An alanine in a helix of the target sat at the heart of this binding site, touched by both variable domains of an antibody Fv. The target was a phage related protein from Anoxybacillus, possibly a single domain of it.

Target sequence: MQIGEKQIGLKATPLALLYYKQAFNSDLIGDMMKMQSLADDPSTFDSVLLLQIAWAMAKAHEGVGKPFPDFTTWVAELDSFDFSDTTVMGAIMDEATDGFFRRSGRNGGNTK

Starting Fv: VH: QVQLQESGPGLVKPSQTLSLTCSFSGFSLSTSGIGAGWIRQPSGKGLEWLAYISYNDEKYYNPSLKSRLTISKDTSKNQVSLKITSVTAADTAVYFCARIVSFAFSYWGQGTLVTVSS VL: DIQMTQSTSSLSASVGDRVTITCRASQRIYAILAWYQQKPGKAVKLLIYYAFFLFSGVPSRFSGSGSGTDYTLTISSLQQEDFATYFCQQGYTLPLTFGQGTKLEIK

Here is the predicted structure of the unmutated complex.
């Protein structure tokens, strides 16, 4: 995923769930599902929530025991962030779908 | 509570302009993040997106209909309109209006049949 | 333009069956995909958006999955009211495009 001039790796793993809980005292999947009402009520869009999810996934991508900036420092390094860009929202949702919301049993082992 | 209702002419002659109106209730077209659009379906065929207009009046058109389309919004009446110029028999379809949020059509009208026939 | 392909035009199943409907995009659409249900003479209903978000009021037996170019809609236990035609739609690029539909017939 590209944010500003940086290419940022995202991983939707149990580690991302743990880092999110540790940093924000909240459940990543639960917070992400709050945006499930977006198509009915657009006021449920939360841009900070999306940044928090992306941070946790980026930290998980780096792995256990690696230095990684805290959320505020990480956000401060993002010179600009455009949430109207379908690429950013799509990268988060694409990764979450692959990592947290497994395919049906027919497609589970053999999807390209 | 959210309701959309299309209004159209039923029958239009070739080469004329088809005018459609959609009335919305249960939400305001001025609400940030909410847009409105038009989709059509010829009998027994698939869905074709025609146009949408965003809450801030940005307009987007299917290029396959070239410049024959005009979408407009009247927020005081909570209405969206579509015009299609120079119609032919290929424009015979059921026309749906729909609310669009996050590039998904969250609520649809029941559709109105428009027949282009001489 | 992004083509959306539903390889199965018609599918037969019985009440209680698990049903999977597939949709393929001609290029990556980053999970910006919606599923719709259409019944004759009725307003089209949004079921799923962002590939896996369940729209308000949609029964939990409906679920979506997929990433990249390959997406699925699953009905975990088919009900009589699920007899309909199902369409996918990509929202990643303009023009917005739909699959040709999969008609689900209940035996």
């Amino acid at each position: 995923m590209q944010i500003g001039e940086k290419q940022i790796g995202l991983k939707a793993t149990p580690l991302a769930l743990l880092y999110y809980k540790q940093a924000f005292n909240s459940d990543l999947i639960g917070d992400m599902m709050k945006m499930q009402s977006l198509a009915d009520d657009p006021s449920t869009f939360d841009s900070v929530l999306l940044l928090q999810i992306a941070w946790a996934m980026a930290k998980a991508h780096e792995g256990v025991g690696k230095p990684f900036p805290d959320f505020t420092t990480w956000v401060a390094e993002l010179d600009s962030f455009d949430f109207s860009d379908t690429t950013v929202m799509g990268a988060i949702m694409d990764e979450a779908t692959d990592g947290f919301f497994r395919r049906s049993g027919r497609n589970g082992g053999n999807t390209k | 509570q959210v309701q959309l209702q299309e209004s159209g002419p039923g029958l239009v002659k070739p080469s004329q302009t088809l005018s459609l109106t959609c009335s919305f209730s249960g939400f305001s077209l001025s609400t940030s993040g909410i847009g409105a659009g038009w989709i059509r379906q010829p009998s027994g065929k698939g869905l074709e997106w025609l146009a949408y207009i965003s809450y801030n009046d940005e307009k987007y058109y299917n290029p396959s209909l070239k410049s024959r389309l005009t979408i407009s919004k009247d927020t005081s009446k909570n209405q969206v309109s579509l015009k299609i110029t120079s119609v032919t028999a290929a424009d015979t379809a059921v026309y749906f209006c729909a609310r669009i949020v996050s590039f998904a059509f969250s609520y649809w009208g029941q559709g109105t049949l428009v027949t282009v026939s001489s | 333009d992004i083509q959306m392909t539903q390889s199965t035009s018609s599918l037969s199943a019985s009440v209680g069956d698990r049903v999977t409907i597939t949709c393929r995009a001609s290029q990556r659409i980053y999970a910006i995909l919606a599923w719709y249900q259409q019944k004759p003479g009725k307003a089209v209903k949004l079921l799923i958006y962002y590939a896996f978000f369940l729209f308000s009021g949609v029964p939990s037996r409906f679920s979506g999955s997929g990433s990249g170019t390959d997406y699925t809609l699953t009905i975990s236990s088919l009900q009589q009211e699920d007899f309909a035609t199902y369409f996918c739609q990509q929202g990643y690029t303009l023009p917005l495009t739909f699959g040709q539909g999969t008609k689900l017939e209940i035996k």

That alanine, A39, and its neighbor D40 met CDR-H3 and the region around CDR-L2. VL also covered a methionine-rich patch around target M93 and reached the acidic D94. All structures and binding outcomes here were computed, and none was measured. Numbering is sequential along each chain; binder residues carry VH or VL, and the rest belong to the target.

## Trial 1

Predicted binding under VL F53I+S56T was greatly impaired relative to the start. VL F53 had rested against target M33, M35, Q36 and M93, and VL S56 against D40. The variant could not be placed reliably. Isoleucine may have covered the methionines less well than a flat ring, though the two substitutions were not separated.

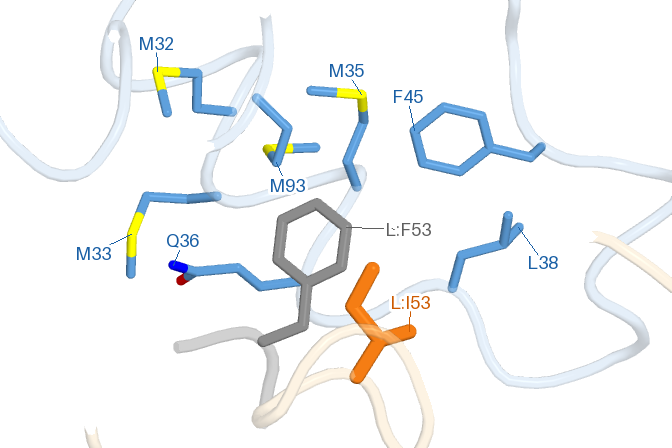
VL F53I is shown near target M33, M35, Q36 and M93, with the old side chain gray, the new one orange and target residues blue. Each close-up shows one of several predicted models, with close polar atoms joined by dashes; the discussion ignores those that don't recur across predictions.

## Trial 2

The binder was changed by VH S106L+Y107R and VL F55Y, and a large predicted impairment followed. VH S106 had hydrogen-bonded to the target's A39 backbone and VH Y107 to D40, while VL F55 touched both. No dependable model emerged, but larger or differently charged groups may have disturbed this closely fitted corner.

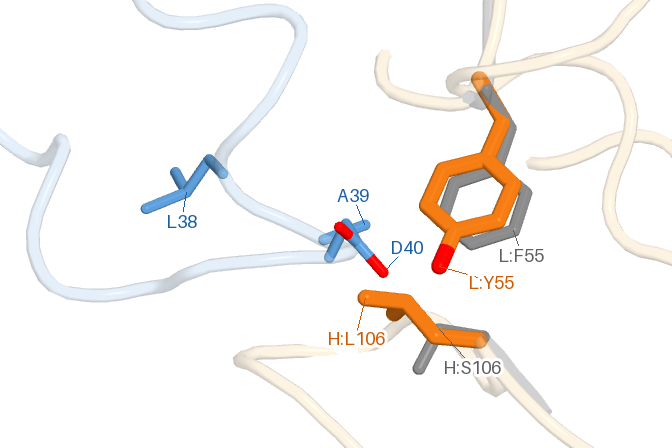
VL F55Y and VH S106L are overlaid on the earlier pose beside target L38, A39 and D40.

## Trial 3

With VH S32N+R99S, computed binding deteriorated sharply. VH S32 had only grazed target P42, whereas VH R99 in CDR-H3 formed a salt bridge with D40 and hydrogen bonds to the A39 and D40 backbone. The new arrangement was uncertain, but losing arginine's charge and reach seemed the likelier cause.

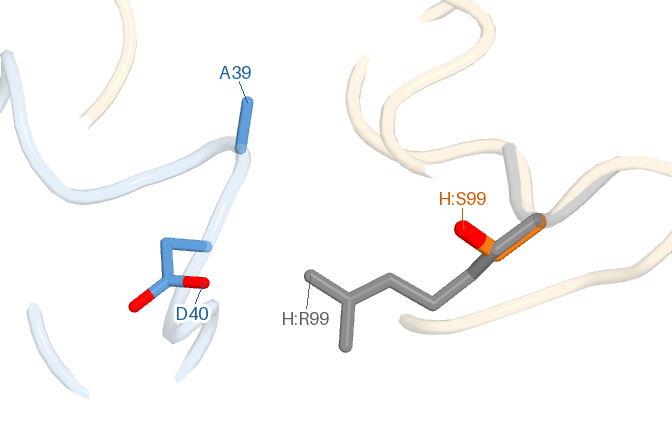
VH R99S is overlaid on the earlier pose beside target A39 and D40.

## Trial 4

The variant with VH I34V and VL Y49Q+S56K was predicted to engage the target less strongly than the working design. VL Y49, a framework residue, had hydrogen-bonded to the backbone of target Q36, L38 and A39. VH I34 had touched P42, and VL S56 had touched D40. Without a trustworthy structure, the loss could not be assigned among them.

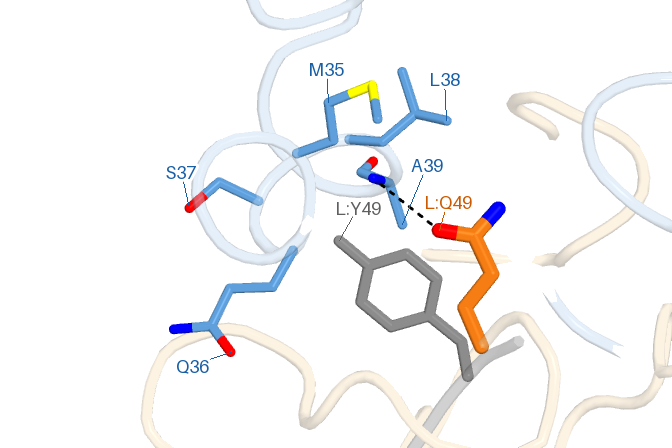
VL Y49Q is shown with target M35 through A39.

## Trial 5

Modelled binding under VH S106Y and VL F53Y was severely impaired. One substitution put a bulky ring where serine had fitted against target A39, and the other added a hydroxyl to a ring lying among methionines. Crowding or burial of a polar group could have been responsible, although the variant's contacts remained unresolved.

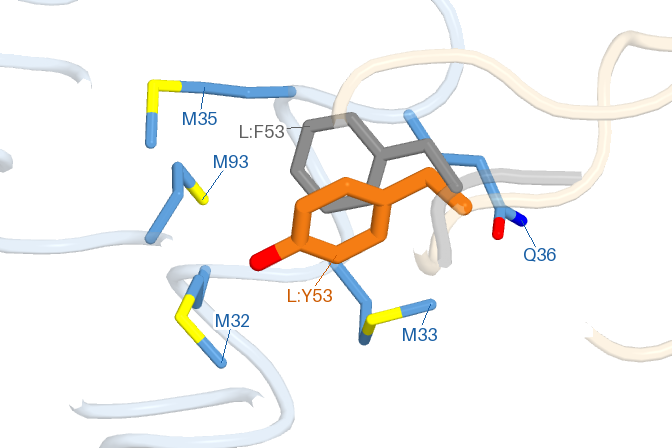
VL F53Y is overlaid on the earlier pose near target M33, M35, Q36 and M93.

## Trial 6

VL R28T+Y49H+F53S brought a large loss of predicted binding. It removed the arginine paired with target D94, the tyrosine bonded to the target backbone and the phenyl ring on the methionines. No reliable complex was obtained, and the shorter replacements may have left several parts of the site uncovered at once.

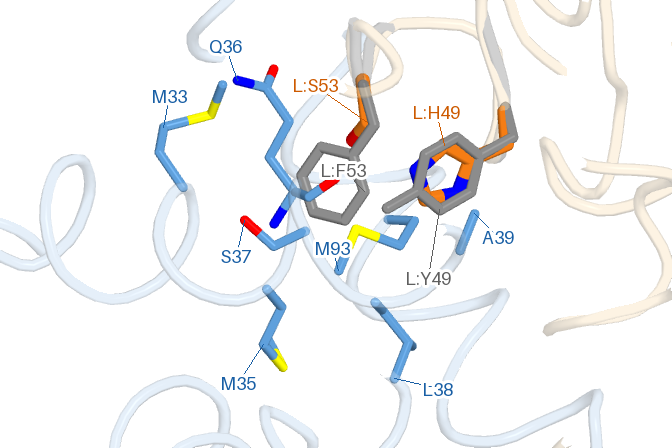
VL Y49H+F53S is overlaid on the earlier pose near target M33, Q36, A39 and M93.

## Trial 7

With VL F52I+L54R, computed binding improved. In CDR-L2, VL I52 kept contact with target M93, T97 and F101 but gave up M32 and M33. VL R54 retained the hydrogen bond to Q36, which used the binder's backbone. Elsewhere, VL S67 gained packing and a hydrogen bond with D98.

A smaller hydrophobic side chain may have let VL settle better along the helix, though the arginine could also have contributed. This variant became the working design.

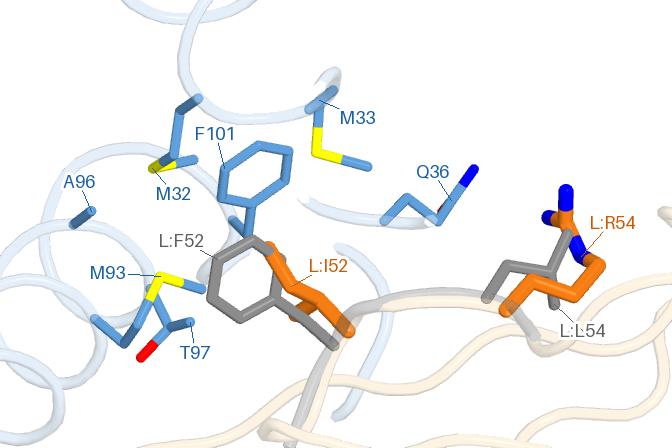
VL F52I+L54R is shown with target M32, M33, Q36, M93, T97 and F101.

## Trial 8

The variant with VH S54T+Y60V and VL L96W was predicted to bind far less strongly than the working design. None of these CDR-H2 and CDR-L3 positions had touched the target consistently, and the variant's placement was uncertain. Contacts did not explain the result.

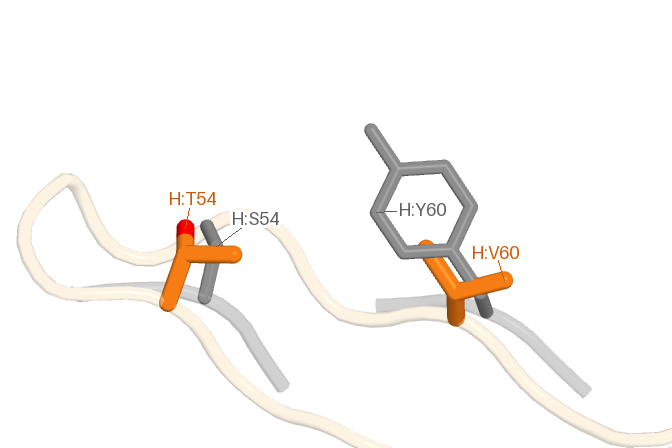
VH S54T+Y60V is shown with no target residue close enough to draw.

## Trial 9

Expected binding under VL R28L+Y49W+I52M was greatly impaired. Leucine could not keep the salt bridge to target D94, tryptophan added bulk where tyrosine had met L38 and A39, and flexible methionine replaced a branched residue beside T97 and F101. Any of these might have mattered, and no convincing structure distinguished them.

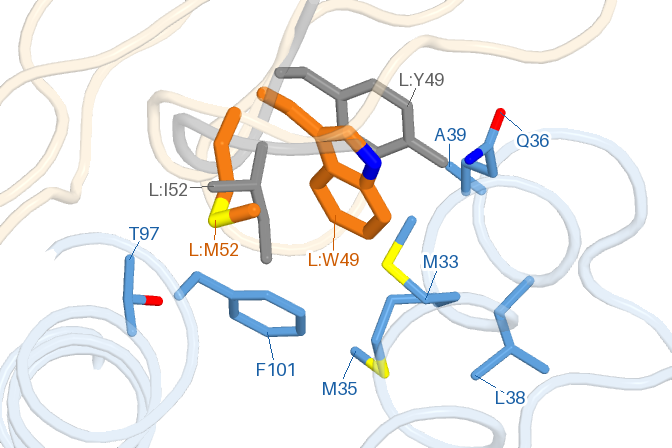
VL Y49W+I52M is shown with target Q36, L38, A39, T97 and F101.

## Trial 10

The binder received VH S106D and VL Y30R+F55I, and a steep predicted decline followed. VH S106 had touched target A39, VL F55 both A39 and D40, and VL Y30 both G90 and D94. The new contacts could not be established, but an aspartate near the acidic D40 may have been repelled.

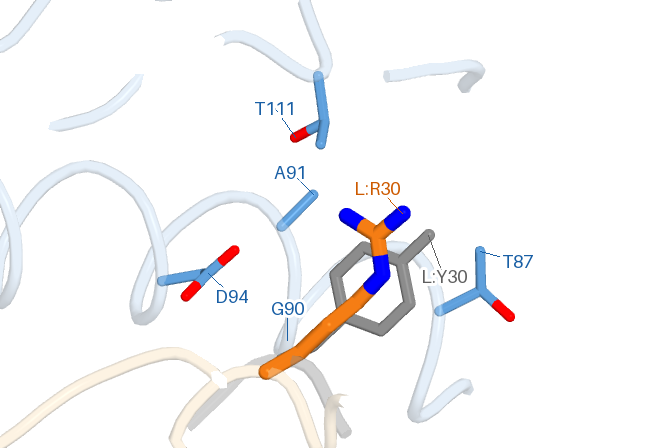
VL Y30R is shown with target T87, G90, A91 and D94.

## Trial 11

With VH Y60V and VL Y49V, modelled binding improved over the working design. VL V49 touched only target A39, giving up the tyrosine's hydrogen bonds, while VH position 60 still made no steady contact. VH S102 gained a hydrogen bond to T86 and VL Y50 reached G90. Packing was lost between VH S106 and A39, VL Y30 and G90, and VL S67 and D98.

These exchanges did not clearly explain the gain, but they suggested that the tyrosine's bonds were dispensable here. Both substitutions were carried forward.

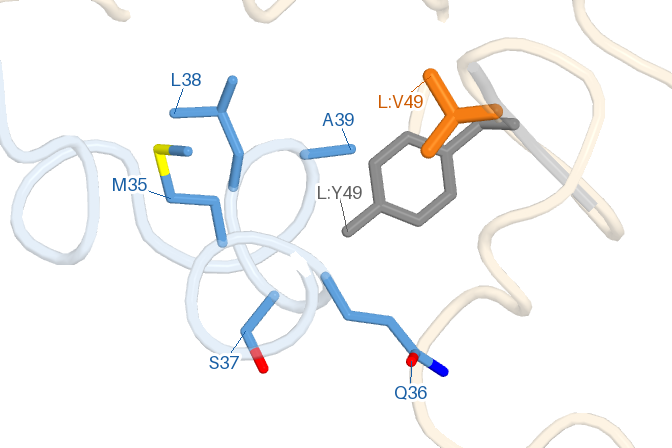
VL Y49V is shown with target M35 through A39.

## Trial 12

The VL R54N+F55I+S56Y variant was predicted to engage the target less strongly than the working design. VL N54 kept its backbone bond to target Q36, VL I55 held A39 but lost D40, and VL Y56 traded D40 for a backbone-to-backbone bond with Q36.

The Fv shifted, and although CDR-H3 gained some packing, VH R99 lost its bond to the D40 backbone and VH S102 its bond to T86. A looser enclosure of D40 was a plausible cause.

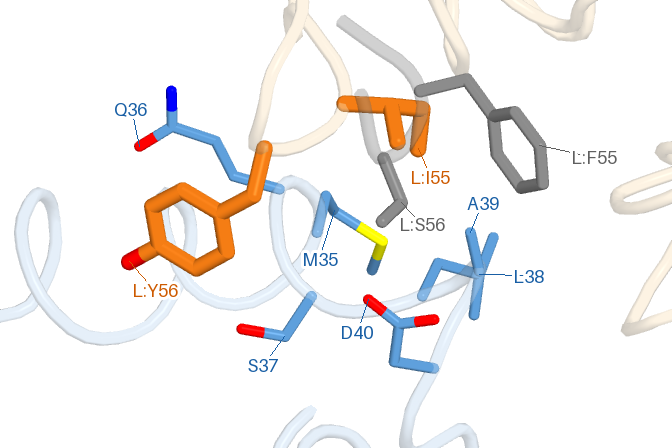
VL F55I+S56Y is shown with target Q36, A39 and D40.

## Trial 13

Computed binding under VH S102E and VL Y30T+A31L was severely impaired. VH S102 had hydrogen-bonded to target T86, VL Y30 had touched D94, and VL A31 had fitted against M93 and D94. No clear binding arrangement emerged; glutamate and leucine may have been too large for sites held by small residues.

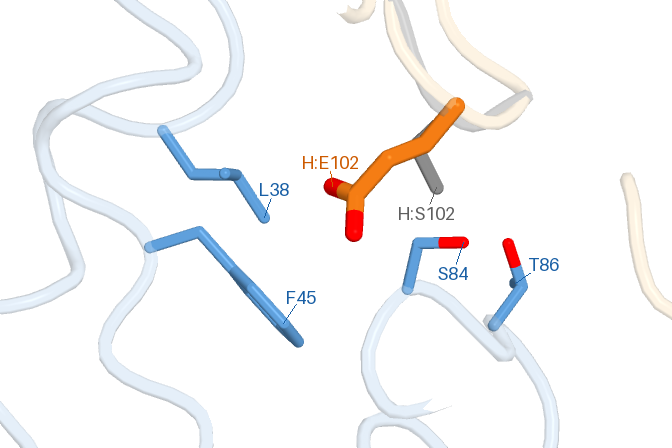
VH S102E is overlaid on the earlier pose near target L38, F45, S84 and T86.

## Trial 14

CDR-L1 was changed by VL A31H+I32N, and predicted binding fell greatly. Histidine added a ring where alanine had met target M93 and D94, while asparagine replaced a hydrophobic side chain lying on T86 and G90. The complex was not reliably modelled, but close nonpolar packing along this helix may have suffered.

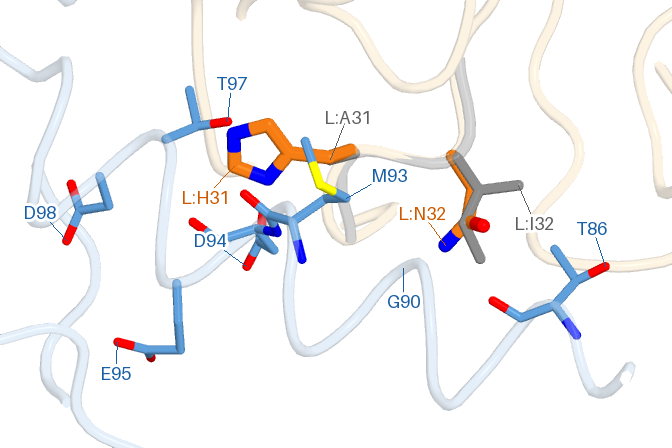
VL A31H+I32N is overlaid on the earlier pose near target T86, G90, M93 and D94.

## Trial 15

With VH I34M and VL Y30N+V49Y, expected binding improved. VH M34 stayed on target P42 and VL N30 on D94, while the restored VL Y49 again bonded to the backbone of Q36, L38 and A39. VH S106 regained its packing and hydrogen bond at A39, and VL D17 reached K112, though VH S102 lost its bond to T86.

The renewed network around A39 may have helped, but an earlier gain had accompanied removal of the same tyrosine, so it could not take sole credit. All three substitutions entered the working design.

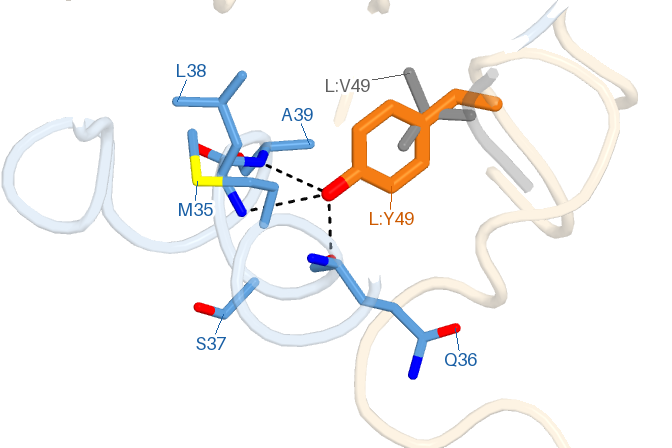
VL V49Y is shown with target M35 through A39.

## Trial 16

The variant with VH S102L and VL N30Y+R54L was predicted to bind far less strongly than the working design. VH L102 met target L38, where serine had only brushed T86. VL Y30 added G90 to its D94 contact, and VL L54 kept the backbone bond to Q36.

VH F103 and VL Y49 also gained contacts, but VH S106 let go of A39 and VL S67 of D94. Those losses did not clearly account for so large a drop, and added contacts proved a poor guide.

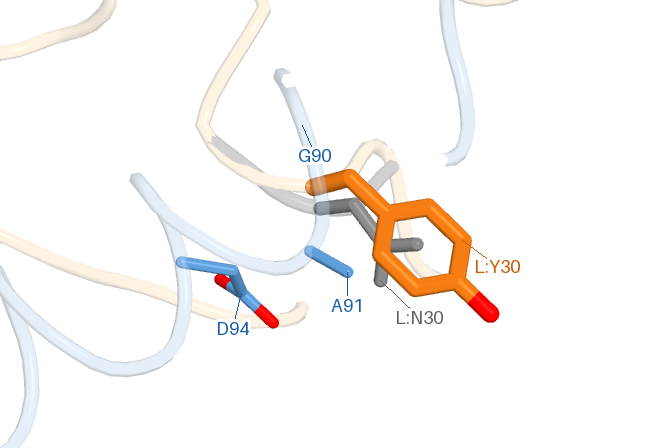
VL N30Y is shown with target G90, A91 and D94.

## Trial 17

Modelled binding under VL N30H+Y50G was greatly impaired. VL N30 had touched target D94, and the VL Y50 ring had covered M89, G90 and M93. Although the variant could not be positioned with confidence, glycine probably left a gap and loosened CDR-L2. The histidine's share was unknown.

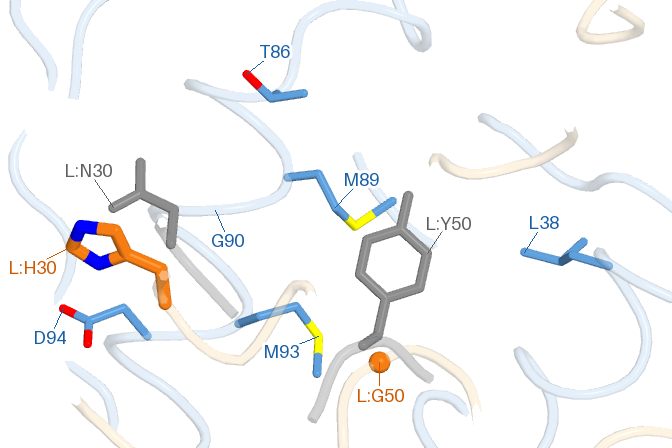
VL N30H+Y50G is shown with target M89, G90, M93 and D94.

## Trial 18

The binder took VH R99S and VL I52L+F55Y, and a large predicted impairment followed. Serine removed the salt bridge to target D40, leucine altered the shape facing M93, T97 and F101, and tyrosine added a hydroxyl near A39 and D40. The resulting geometry was uncertain. VH R99S and VL F55Y had each appeared in an earlier steep loss, so both were suspect.

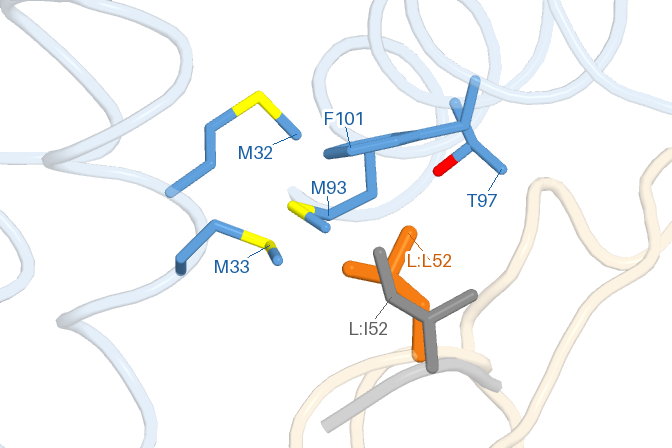
VL I52L is shown with target M32, M33, M93, T97 and F101.

## The best design and what the predictions favored

The best design came from trial 15 and carried VH I34M+Y60V and VL Y30N+F52I+L54R. Its predicted binding was far better than that of the starting Fv, with moderate confidence in the modelled interface.

Final Fv: VH: QVQLQESGPGLVKPSQTLSLTCSFSGFSLSTSGMGAGWIRQPSGKGLEWLAYISYNDEKVYNPSLKSRLTISKDTSKNQVSLKITSVTAADTAVYFCARIVSFAFSYWGQGTLVTVSS VL: DIQMTQSTSSLSASVGDRVTITCRASQRINAILAWYQQKPGKAVKLLIYYAIFRFSGVPSRFSGSGSGTDYTLTISSLQQEDFATYFCQQGYTLPLTFGQGTKLEIK

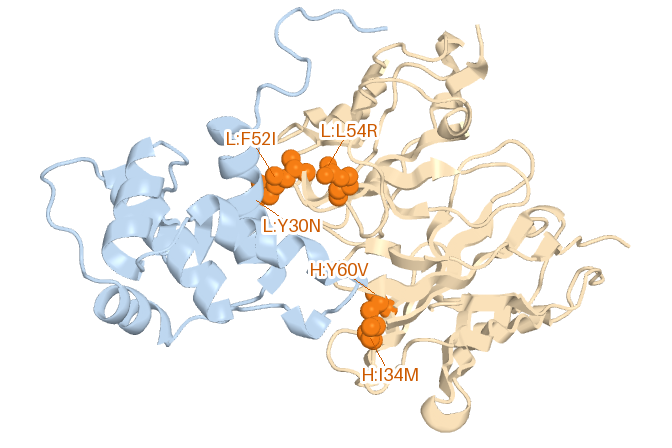
The whole final complex is shown with the target pale blue, the binder pale orange and side chains that differ from the start as orange spheres.

Because substitutions always came in groups, preferences at single positions remained inferences. Around target A39 and D40, the predictions favored a close enclosure: positively charged VH R99, small VH S106, hydrogen-bonding VH Y107, aromatic VL F55 and small VL S56. Nonpolar VH M34 and VH V101 covered P42. VL position 49 ended as a tyrosine bonded to the target backbone, although valine also appeared in an improved design.

On the methionine patch and the helix bearing target M93, they favored rings at VL Y50 and VL F53, branched hydrophobic side chains at VL I32 and VL I52, and a small VL A31. Polar VL N30 suited the edge beside D94, and VL R54 held Q36 through its backbone.

The predictions argued against combinations that removed the charged partners of target D40 or D94, enlarged VH S102, VH S106 or VL A31, or altered the rings at VL positions 50, 53 and 55.